# Side-chain substitutions in a minibinder against a Pedobacter aspartic protease

The target is a clan AA aspartic protease from Pedobacter.

Target sequence: MRTIAVPLTLINLQDDGFHLLVEIVVFGKKCFAVLDTGASRSVFDMALIKNNISELAYSEETQATTLFATSSTIQATIPKIKMGRLIIHDYETVALDLESVNQAYDQMGHPMIAGIIGSDVLLKYQAVINYNKLKLFLYSE

Starting binder sequence: QRRYSPDEAYEILKEAFEEKGLPFPSSFTAEEVQELVMYGKPANPEMVNFLVRSPGNIEVVNEVYRELN

Backbone model:
């Protein structure tokens, strides 16, 4: 059992309260995600998925995922998500257009987000959110 | 495909949630709902939060999107 500590950034959304951002690496790029215990699934930004999955879309498995992109959301497999030393392989995700969230964040001077990390990931890795330390603790085997 | 007014899109989506027995918030405007179900774009962060709260919410929206497009 490994304990992994990941720093959190607290952002103030004024009348909409506070959110926690966690740094992740996805498609080899450092980015932020909102940590959201109220989300039942983790989701990633539509543009991020489309821009990076298109380079991998030639495989028959990826082609099937691309077929579902005719809906308001898409389903995709992200090969690798890093959160500190934790590596999540082959994560099945739903993509949503996060433009409205990122426009609101940008207007308040906050970082753009690549996604939302929800309870599916948090439960699987036995997450502990420590507001005093601003740390996310994850437990992996 | 037929263009749907904001009010038409709103009633269609609201009815779809009611048919599934899922709560539908009264806080979204008809124009915001139209943008979601006709163009696939959640109009604001509150709508994104609504969609991610329950797996059923995304599924109902996708069904309506396919029906209207």
């Amino acid at each position: 059992m490994r304990t992994i500590a990941v720093p959190l950034t607290l952002i103030n959304l004024q009348d909409d309260g506070f959110h926690l951002l966690v740094e992740i690496v996805v498609f080899g790029k450092k980015c932020f995600a909102v940590l959201d215990t109220g989300a039942s699934r983790s989701v990633f930004d539509m543009a991020l998925i489309k821009n990076n999955i298109s380079e991998l879309a030639y495989s028959e498995e990826t082609q099937a995922t691309t077929l579902f992109a005719t809906s308001s959301t898409i389903q995709a497999t992200i090969p690798k998500i890093k959160m500190g030393r934790l590596i999540i392989h082959d994560y099945e995700t739903v993509a949503l257009d996060l433009e409205s969230v990122n426009q609101a964040y940008d207007q308040m001077g906050h970082p753009m987000i690549a996604g939302i990390i929800g309870s599916d990931v948090l439960l699987k890795y036995q997450a502990v959110i420590n507001y005093n330390k601003l740390k996310l603790f994850l437990y992996s085997e | 495909q037929r263009r749907y007014s904001p009010d038409e899109a709103y009633e269609i989506l609201k009815e779809a949630f009611e048919e599934k027995g899922l709560p539908f918030p009264s806080s979204f405007t008809a124009e915001e709902v139209q943008e979601l179900v006709m163009y696939g774009k959640p109009a604001n962060p509150e709508m994104v939060n609504f969609l991610v709260r329950s797996p059923g919410n995304i599924e109902v929206v996708n069904e309506v999107y396919r029906e209207l497009n």

Every structure here is predicted, and every outcome comes from comparing computed interfaces rather than from measurement.

## 1. Tyr65 to Phe

Changing Tyr65 to Phe in the binder's fourth helix leaves the modelled interaction about the same, so the starting design remains the current lead. Tyrosine rests against target Ser71, which phenylalanine only grazes. The hydroxyl appears dispensable in this pose.

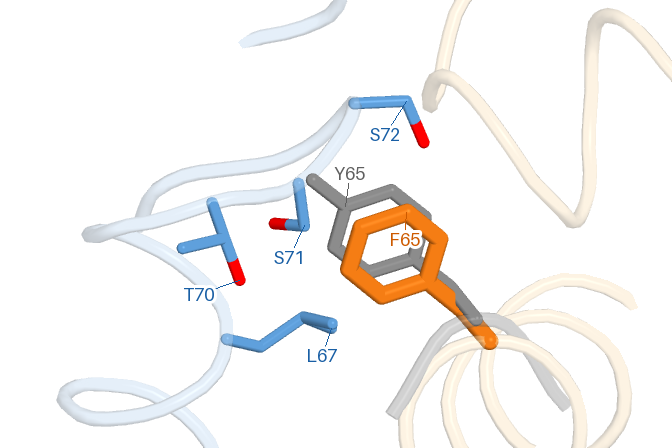
Binder Tyr65 to Phe, with the old side chain gray, the new one orange, and target Leu67, Thr70, Ser71 and Ser72 blue. These views use one predicted model apiece and draw its polar contacts as dashes; a bond that most other predictions lack is treated as absent in the text.

## 2. Pro45 to Met

Pro45 to Met, in the binder's third helix, gives a better predicted binder and is carried forward. Proline lies against target Ser100 and Val101, whereas methionine keeps Val101 and reaches the target's strand residues Val34 and Ile116. The longer, flexible side chain probably buries more hydrophobic surface. That seems to outweigh losing the backbone hydrogen bond of binder Pro42 to target Ser100 and the contact of binder Val48 with target Val101.

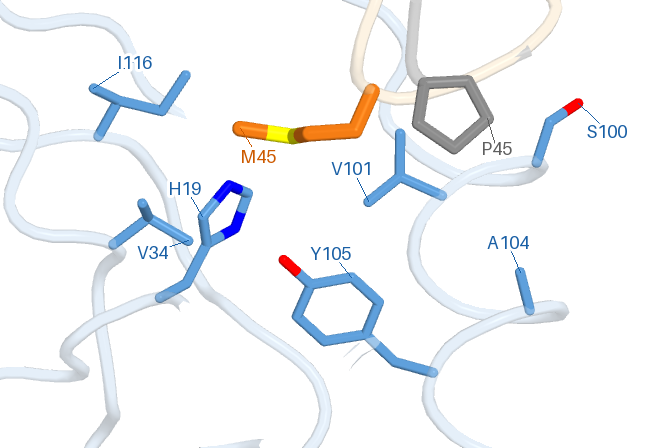
Binder Pro45 to Met among target residues including Val34, Ser100, Val101 and Ile116.

## 3. Glu59 to Asp

With Glu59 to Asp in the binder's fourth helix, the modelled interaction gets stronger, and this candidate becomes the current lead. Glutamate has no steady partner and aspartate only brushes target Gln75, so local contacts do not explain the gain.

The pose shifts, however. Binder Gly40 gains a backbone-to-backbone hydrogen bond with target Asp97, while binder Lys41 and Pro42 settle against target Asp97 and Leu96, respectively. Better seating of this loop may compensate for hydrophobic contacts lost by binder Met45, Val48 and Val52.

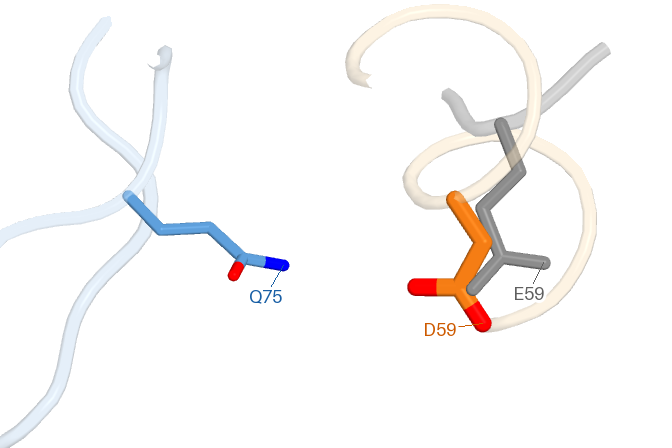
Binder Glu59 to Asp beside target Gln75.

## 4. Asn62 to His

Asn62 to His, also in the fourth helix, makes a far poorer predicted binder and is dropped. Asparagine hydrogen-bonds to target Thr73 and the backbone of Ile74, and sits against Ile74 as well. Histidine merely leans on Thr73, and the pose shifts, breaking the bond from binder Gly40 to target Asp97. The bulkier ring probably cannot reproduce the amide's hydrogen-bond geometry.

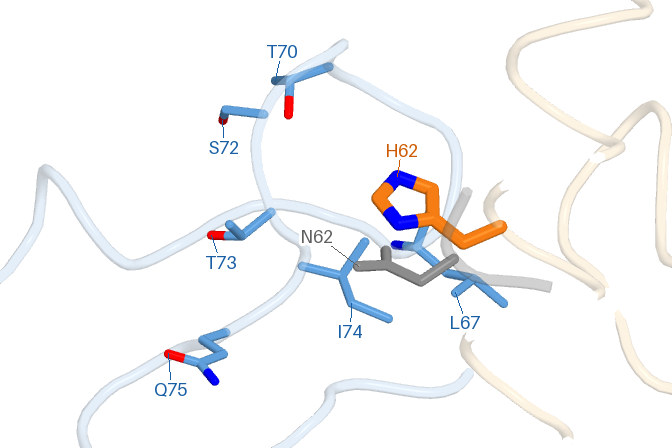
Binder Asn62 to His with target residues including Ser72, Thr73 and Ile74.

## 5. Tyr65 to Thr

The modelled interaction gets much weaker on changing binder Tyr65 to Thr, so tyrosine stays. In the current lead its ring spans target Ser72, Thr73 and Ile74, while threonine reaches only Ser72. Binder Asn62 also loses its hold on target Ile74. Given the tolerance of phenylalanine in the starting design, a broad aromatic surface is probably what matters here.

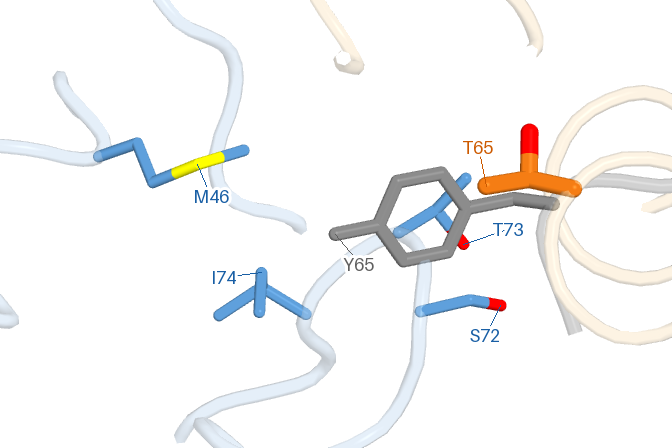
Binder Tyr65 to Thr near target Met46, Ser72, Thr73 and Ile74.

## 6. Asn62 to Asp

The candidate with Asn62 to Asp is a poorer predicted binder and is set aside. Aspartate hydrogen-bonds to target Ser72 and Thr73 in a shifted pose but loses the bond to the target's Ile74 backbone. It matches asparagine in size yet lacks the amide's hydrogen-bond donor, which may be why it takes other partners.

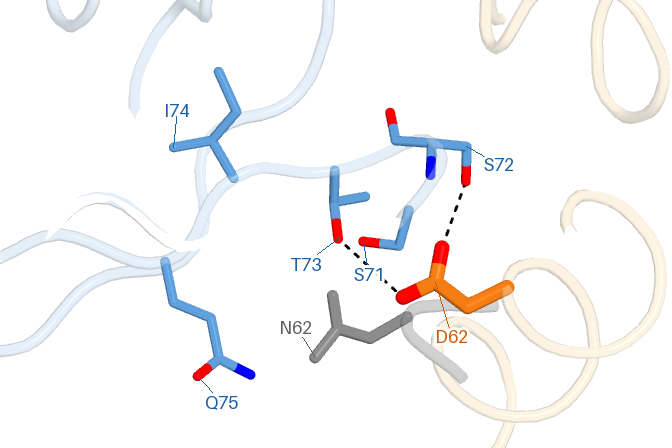
Binder Asn62 to Asp alongside target Ser71 through Gln75.

## 7. Lys41 to Tyr

Lys41 to Tyr, in the loop before the binder's third helix, weakens the modelled interaction greatly and is not kept. Lysine lies along target Asp97 and Glu99, forming a salt bridge with the latter. Neutral tyrosine cannot supply that bridge and hardly reaches Asp97. Binder Gly40 and Pro42 lose their contacts too, suggesting that lysine anchors the whole loop.

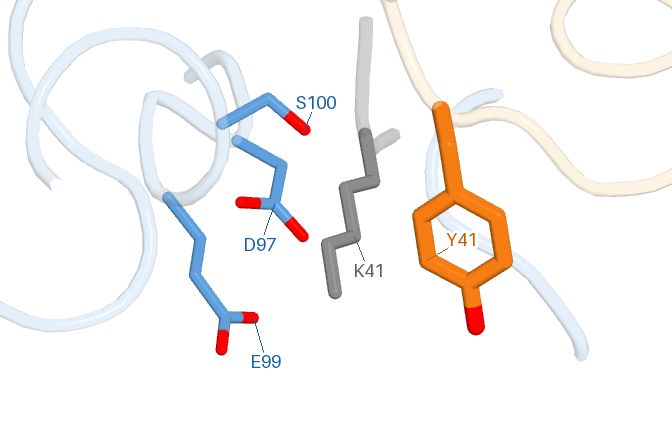
Binder Lys41 to Tyr facing target Asp97, Glu99 and Ser100.

## 8. Arg53 to Pro

Changing Arg53 to Pro in the third helix yields a much poorer predicted binder, and the current lead stands. Arginine only skims target Gly38 and Ser40, and proline just Ser40, so little direct contact is at stake. Proline lacks a backbone NH and restricts backbone angles, so it may distort the helix. Consistent with that, the pose shifts and binder Gly40, Lys41 and Pro42 all lose contacts.

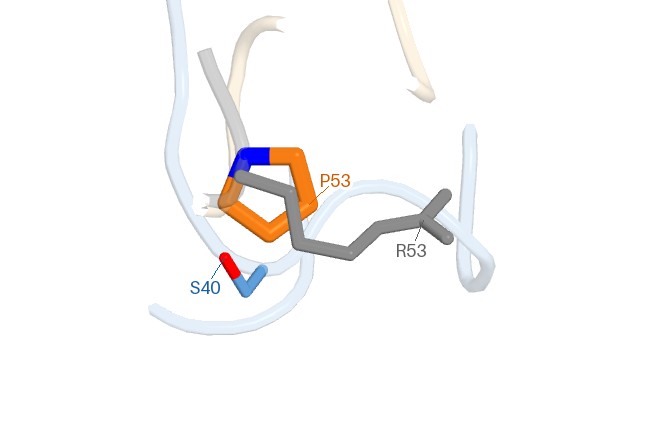
Binder Arg53 to Pro near target Ser40, with the old binder laid onto the new pose.

## 9. Asn44 to Asp

With Asn44 to Asp in the binder's loop, the modelled interaction gets weaker, so asparagine is retained. Either side chain makes only glancing contact with target Val101. The pose moves, separating binder Asn62 from target Ile74 and binder Tyr65 from target Thr73. A charge beside hydrophobic surface could be unfavorable, but the local contacts give no clear cause.

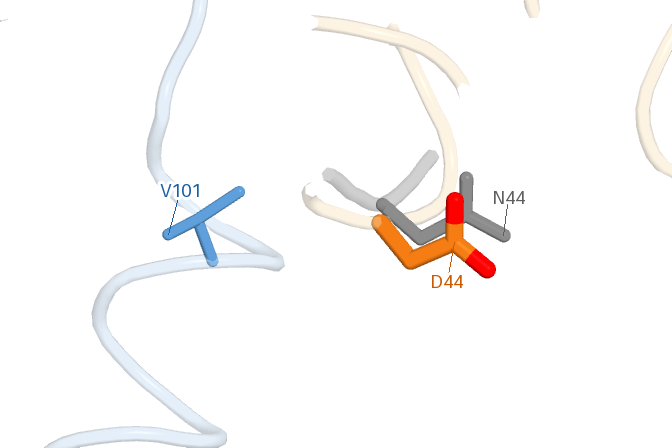
Binder Asn44 to Asp next to target Val101.

## 10. Asn62 to Glu

Asn62 to Glu produces a far poorer predicted binder and goes no further. Glutamate hydrogen-bonds to target Ser71, Ser72 and Thr73, but the pose shifts and the binder's loop loosens. Like histidine and aspartate, it gives up target Ile74. Asparagine's particular fit to that backbone appears to matter more than hydrogen bonding in general.

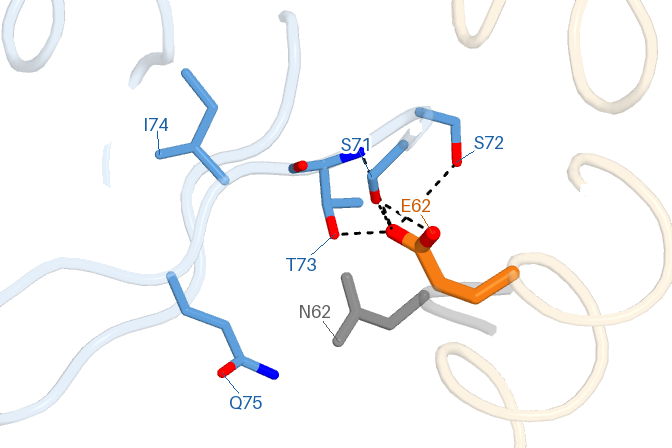
Binder Asn62 to Glu with target Ser71 through Gln75.

## 11. Ala43 to Glu

The loop substitution Ala43 to Glu makes a poorer predicted binder and is discarded. Both residues sit at the fringe of target Ser100, but in the shifted pose binder Gly40, Lys41 and Pro42 lose contacts with target Asp97 and Leu96. As with Asn44 to Asp, added negative charge may suit this loop badly because it faces the target's acidic Asp97 and Glu99.

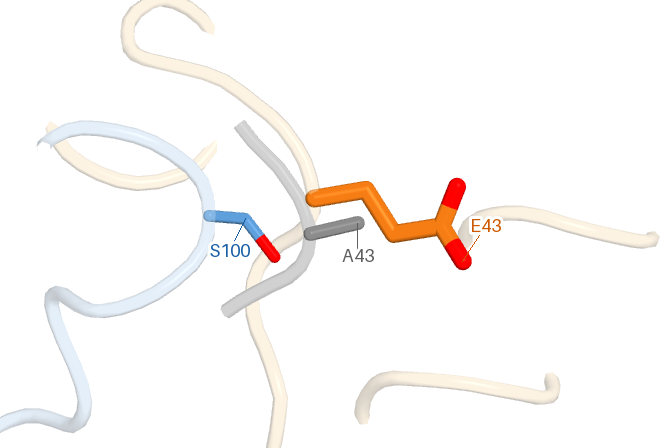
Binder Ala43 to Glu beside target Ser100.

## 12. Lys41 to Leu

Changing binder Lys41 to Leu makes the modelled interaction far weaker, so lysine stays. Leucine still lies against target Asp97, but the salt bridge to target Glu99 disappears, along with the backbone bond made by binder Gly40. Taken with the tyrosine result, this suggests that bulk cannot replace the positive charge.

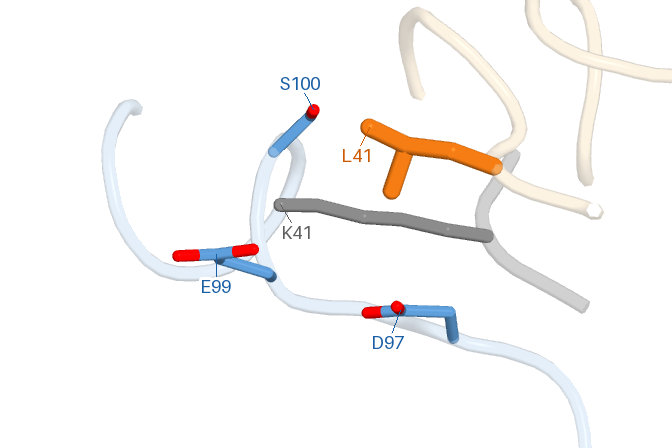
Binder Lys41 to Leu opposite target Asp97, Glu99 and Ser100.

## 13. Leu51 to Val

Leu51 to Val, in the third helix, gives a far better predicted binder, which becomes the current lead. Leucine presses on target Leu96, whereas valine only grazes target Ile74 and Leu96. The gains appear nearby, where binder Val48 meets target Ile116 and binder Val52 meets target Val43 and Val94. The shorter side chain probably lets the helix fit more closely against these hydrophobic strand residues.

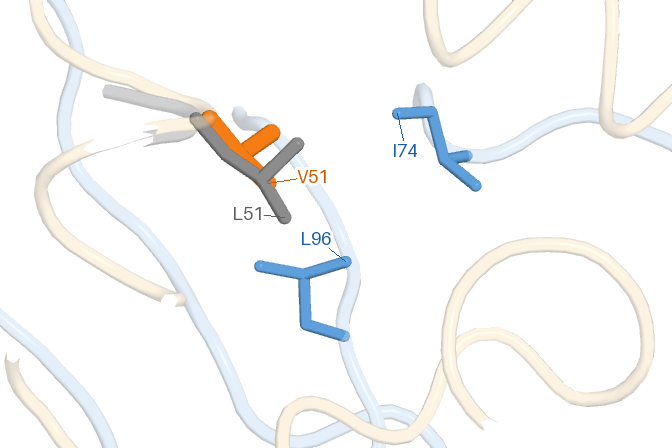
Binder Leu51 to Val with target Ile74 and Leu96.

## 14. Arg66 to Lys

Arg66 to Lys, in the binder's fourth helix, leaves the modelled interaction essentially unchanged and is not adopted. Arginine hydrogen-bonds to the backbone of target Ser72, while lysine just brushes Ser72 and Thr73. That bond seems to contribute little.

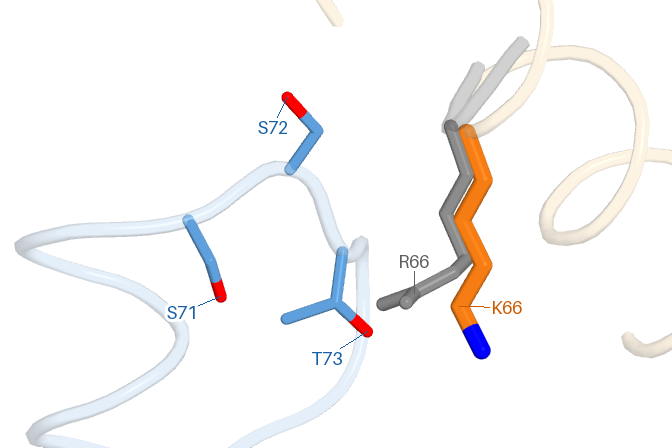
Binder Arg66 to Lys near target Ser71, Ser72 and Thr73.

## 15. Arg66 to Ser

The candidate with Arg66 to Ser is about as good a predicted binder as the current lead, which stays. Serine preserves the hydrogen bond to the backbone of target Ser72. Neither arginine's length nor its charge appears necessary.

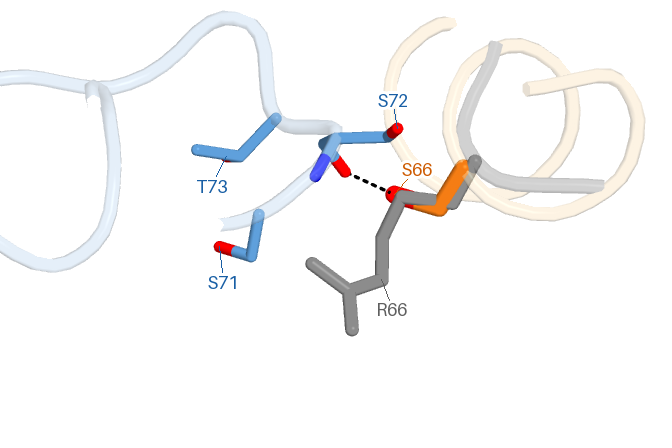
Binder Arg66 to Ser beside target Ser71, Ser72 and Thr73.

## 16. Val52 to Ala

With Val52 to Ala in the binder's third helix, the modelled interaction holds roughly steady, and valine is retained. Alanine gives up contact with target Ala39, Val43 and Val94 but keeps the backbone hydrogen bonds to target Ser40. Meanwhile binder Val48 trades target Ile116 for Val43. The preserved bonds and this repacking may cushion the loss, so the new Val52 contacts are unlikely to explain the gain from Leu51 to Val by themselves.

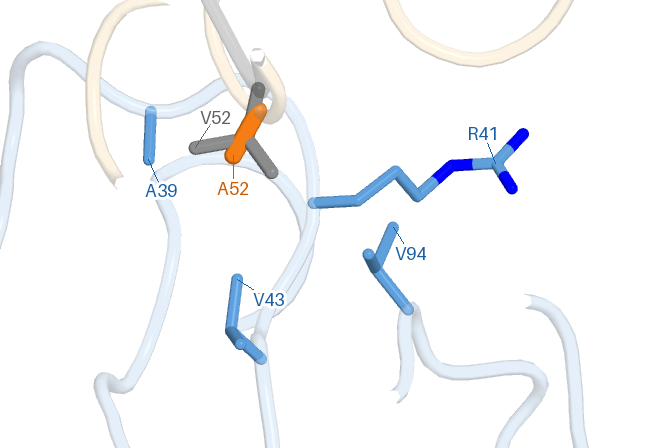
Binder Val52 to Ala among target Ala39, Arg41, Val43 and Val94.

## 17. Arg66 to His

Arg66 to His gives a comparable predicted binder, leaving the current lead in place. Histidine keeps the hydrogen bond to the backbone of target Ser72. Binder Asn62 and Tyr65 pick up contacts with target Gln75 and Met46, respectively, without evident benefit.

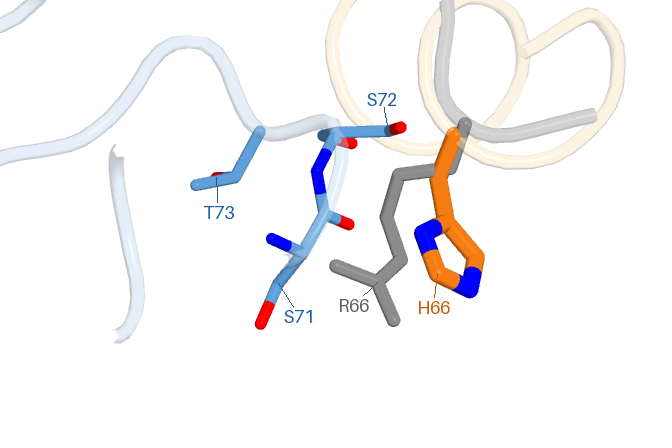
Binder Arg66 to His with target Ser71, Ser72 and Thr73.

## 18. Asp59 to Gln

Changing binder Asp59 to Gln makes little difference to the modelled interaction, and aspartate remains. The faint contact with target Gln75 vanishes, and binder Met45 loses touch with target Val101. Glutamine is about as long as glutamate, so shortening alone is a doubtful explanation for the earlier gain at this position.

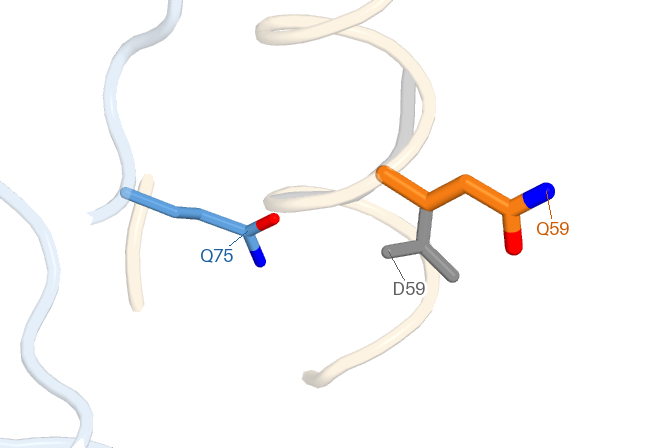
Binder Asp59 to Gln near target Gln75.

## The final design and what the target favors

The best design overall is candidate 13, which carries Pro45 to Met, Leu51 to Val and Glu59 to Asp. It is a far better predicted binder than the start, and its interface is modelled with confidence.

Final binder sequence: QRRYSPDEAYEILKEAFEEKGLPFPSSFTAEEVQELVMYGKPANMEMVNFVVRSPGNIDVVNEVYRELN

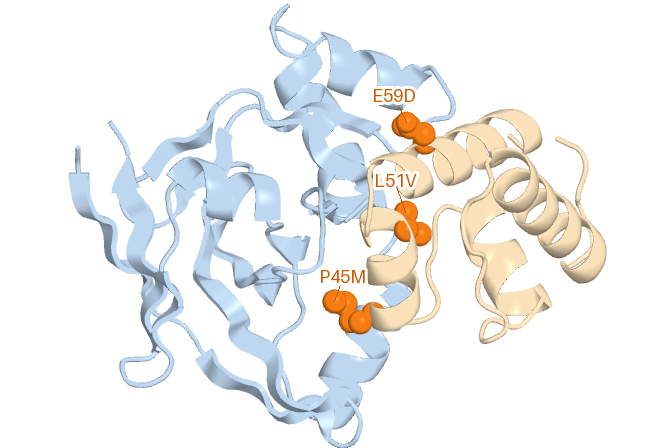
The final complex, with the target pale blue, the binder pale orange and the side chains that differ from the start as orange spheres.

In the binder's loop, the predictions favor a positively charged Lys41 against target Glu99, with binder Gly40 bonded to the backbone of target Asp97 and binder Pro42 on target Leu96. They disfavor the neutral replacements tried at binder position 41 and acidic residues at 43 or 44.

In the third helix, they favor hydrophobic side chains of suitable size: a long Met45 reaching target Val101 and Ile116, and a compact Val51 that appears to let binder Val48 settle on target Ile116. Binder position 52 accepts valine or alanine, with its backbone bonded to target Ser40. Proline at binder position 53 is best avoided.

In the fourth helix, they favor the short amide of Asn62 and an aromatic ring at binder position 65 against the target's loop from Ser72 to Ile74. Histidine or an acid at binder position 62, or threonine at 65, weakens the modelled interaction. Binder position 59 prefers aspartate to glutamate for unclear reasons and also accepts glutamine, while 66 tolerates every polar replacement tried.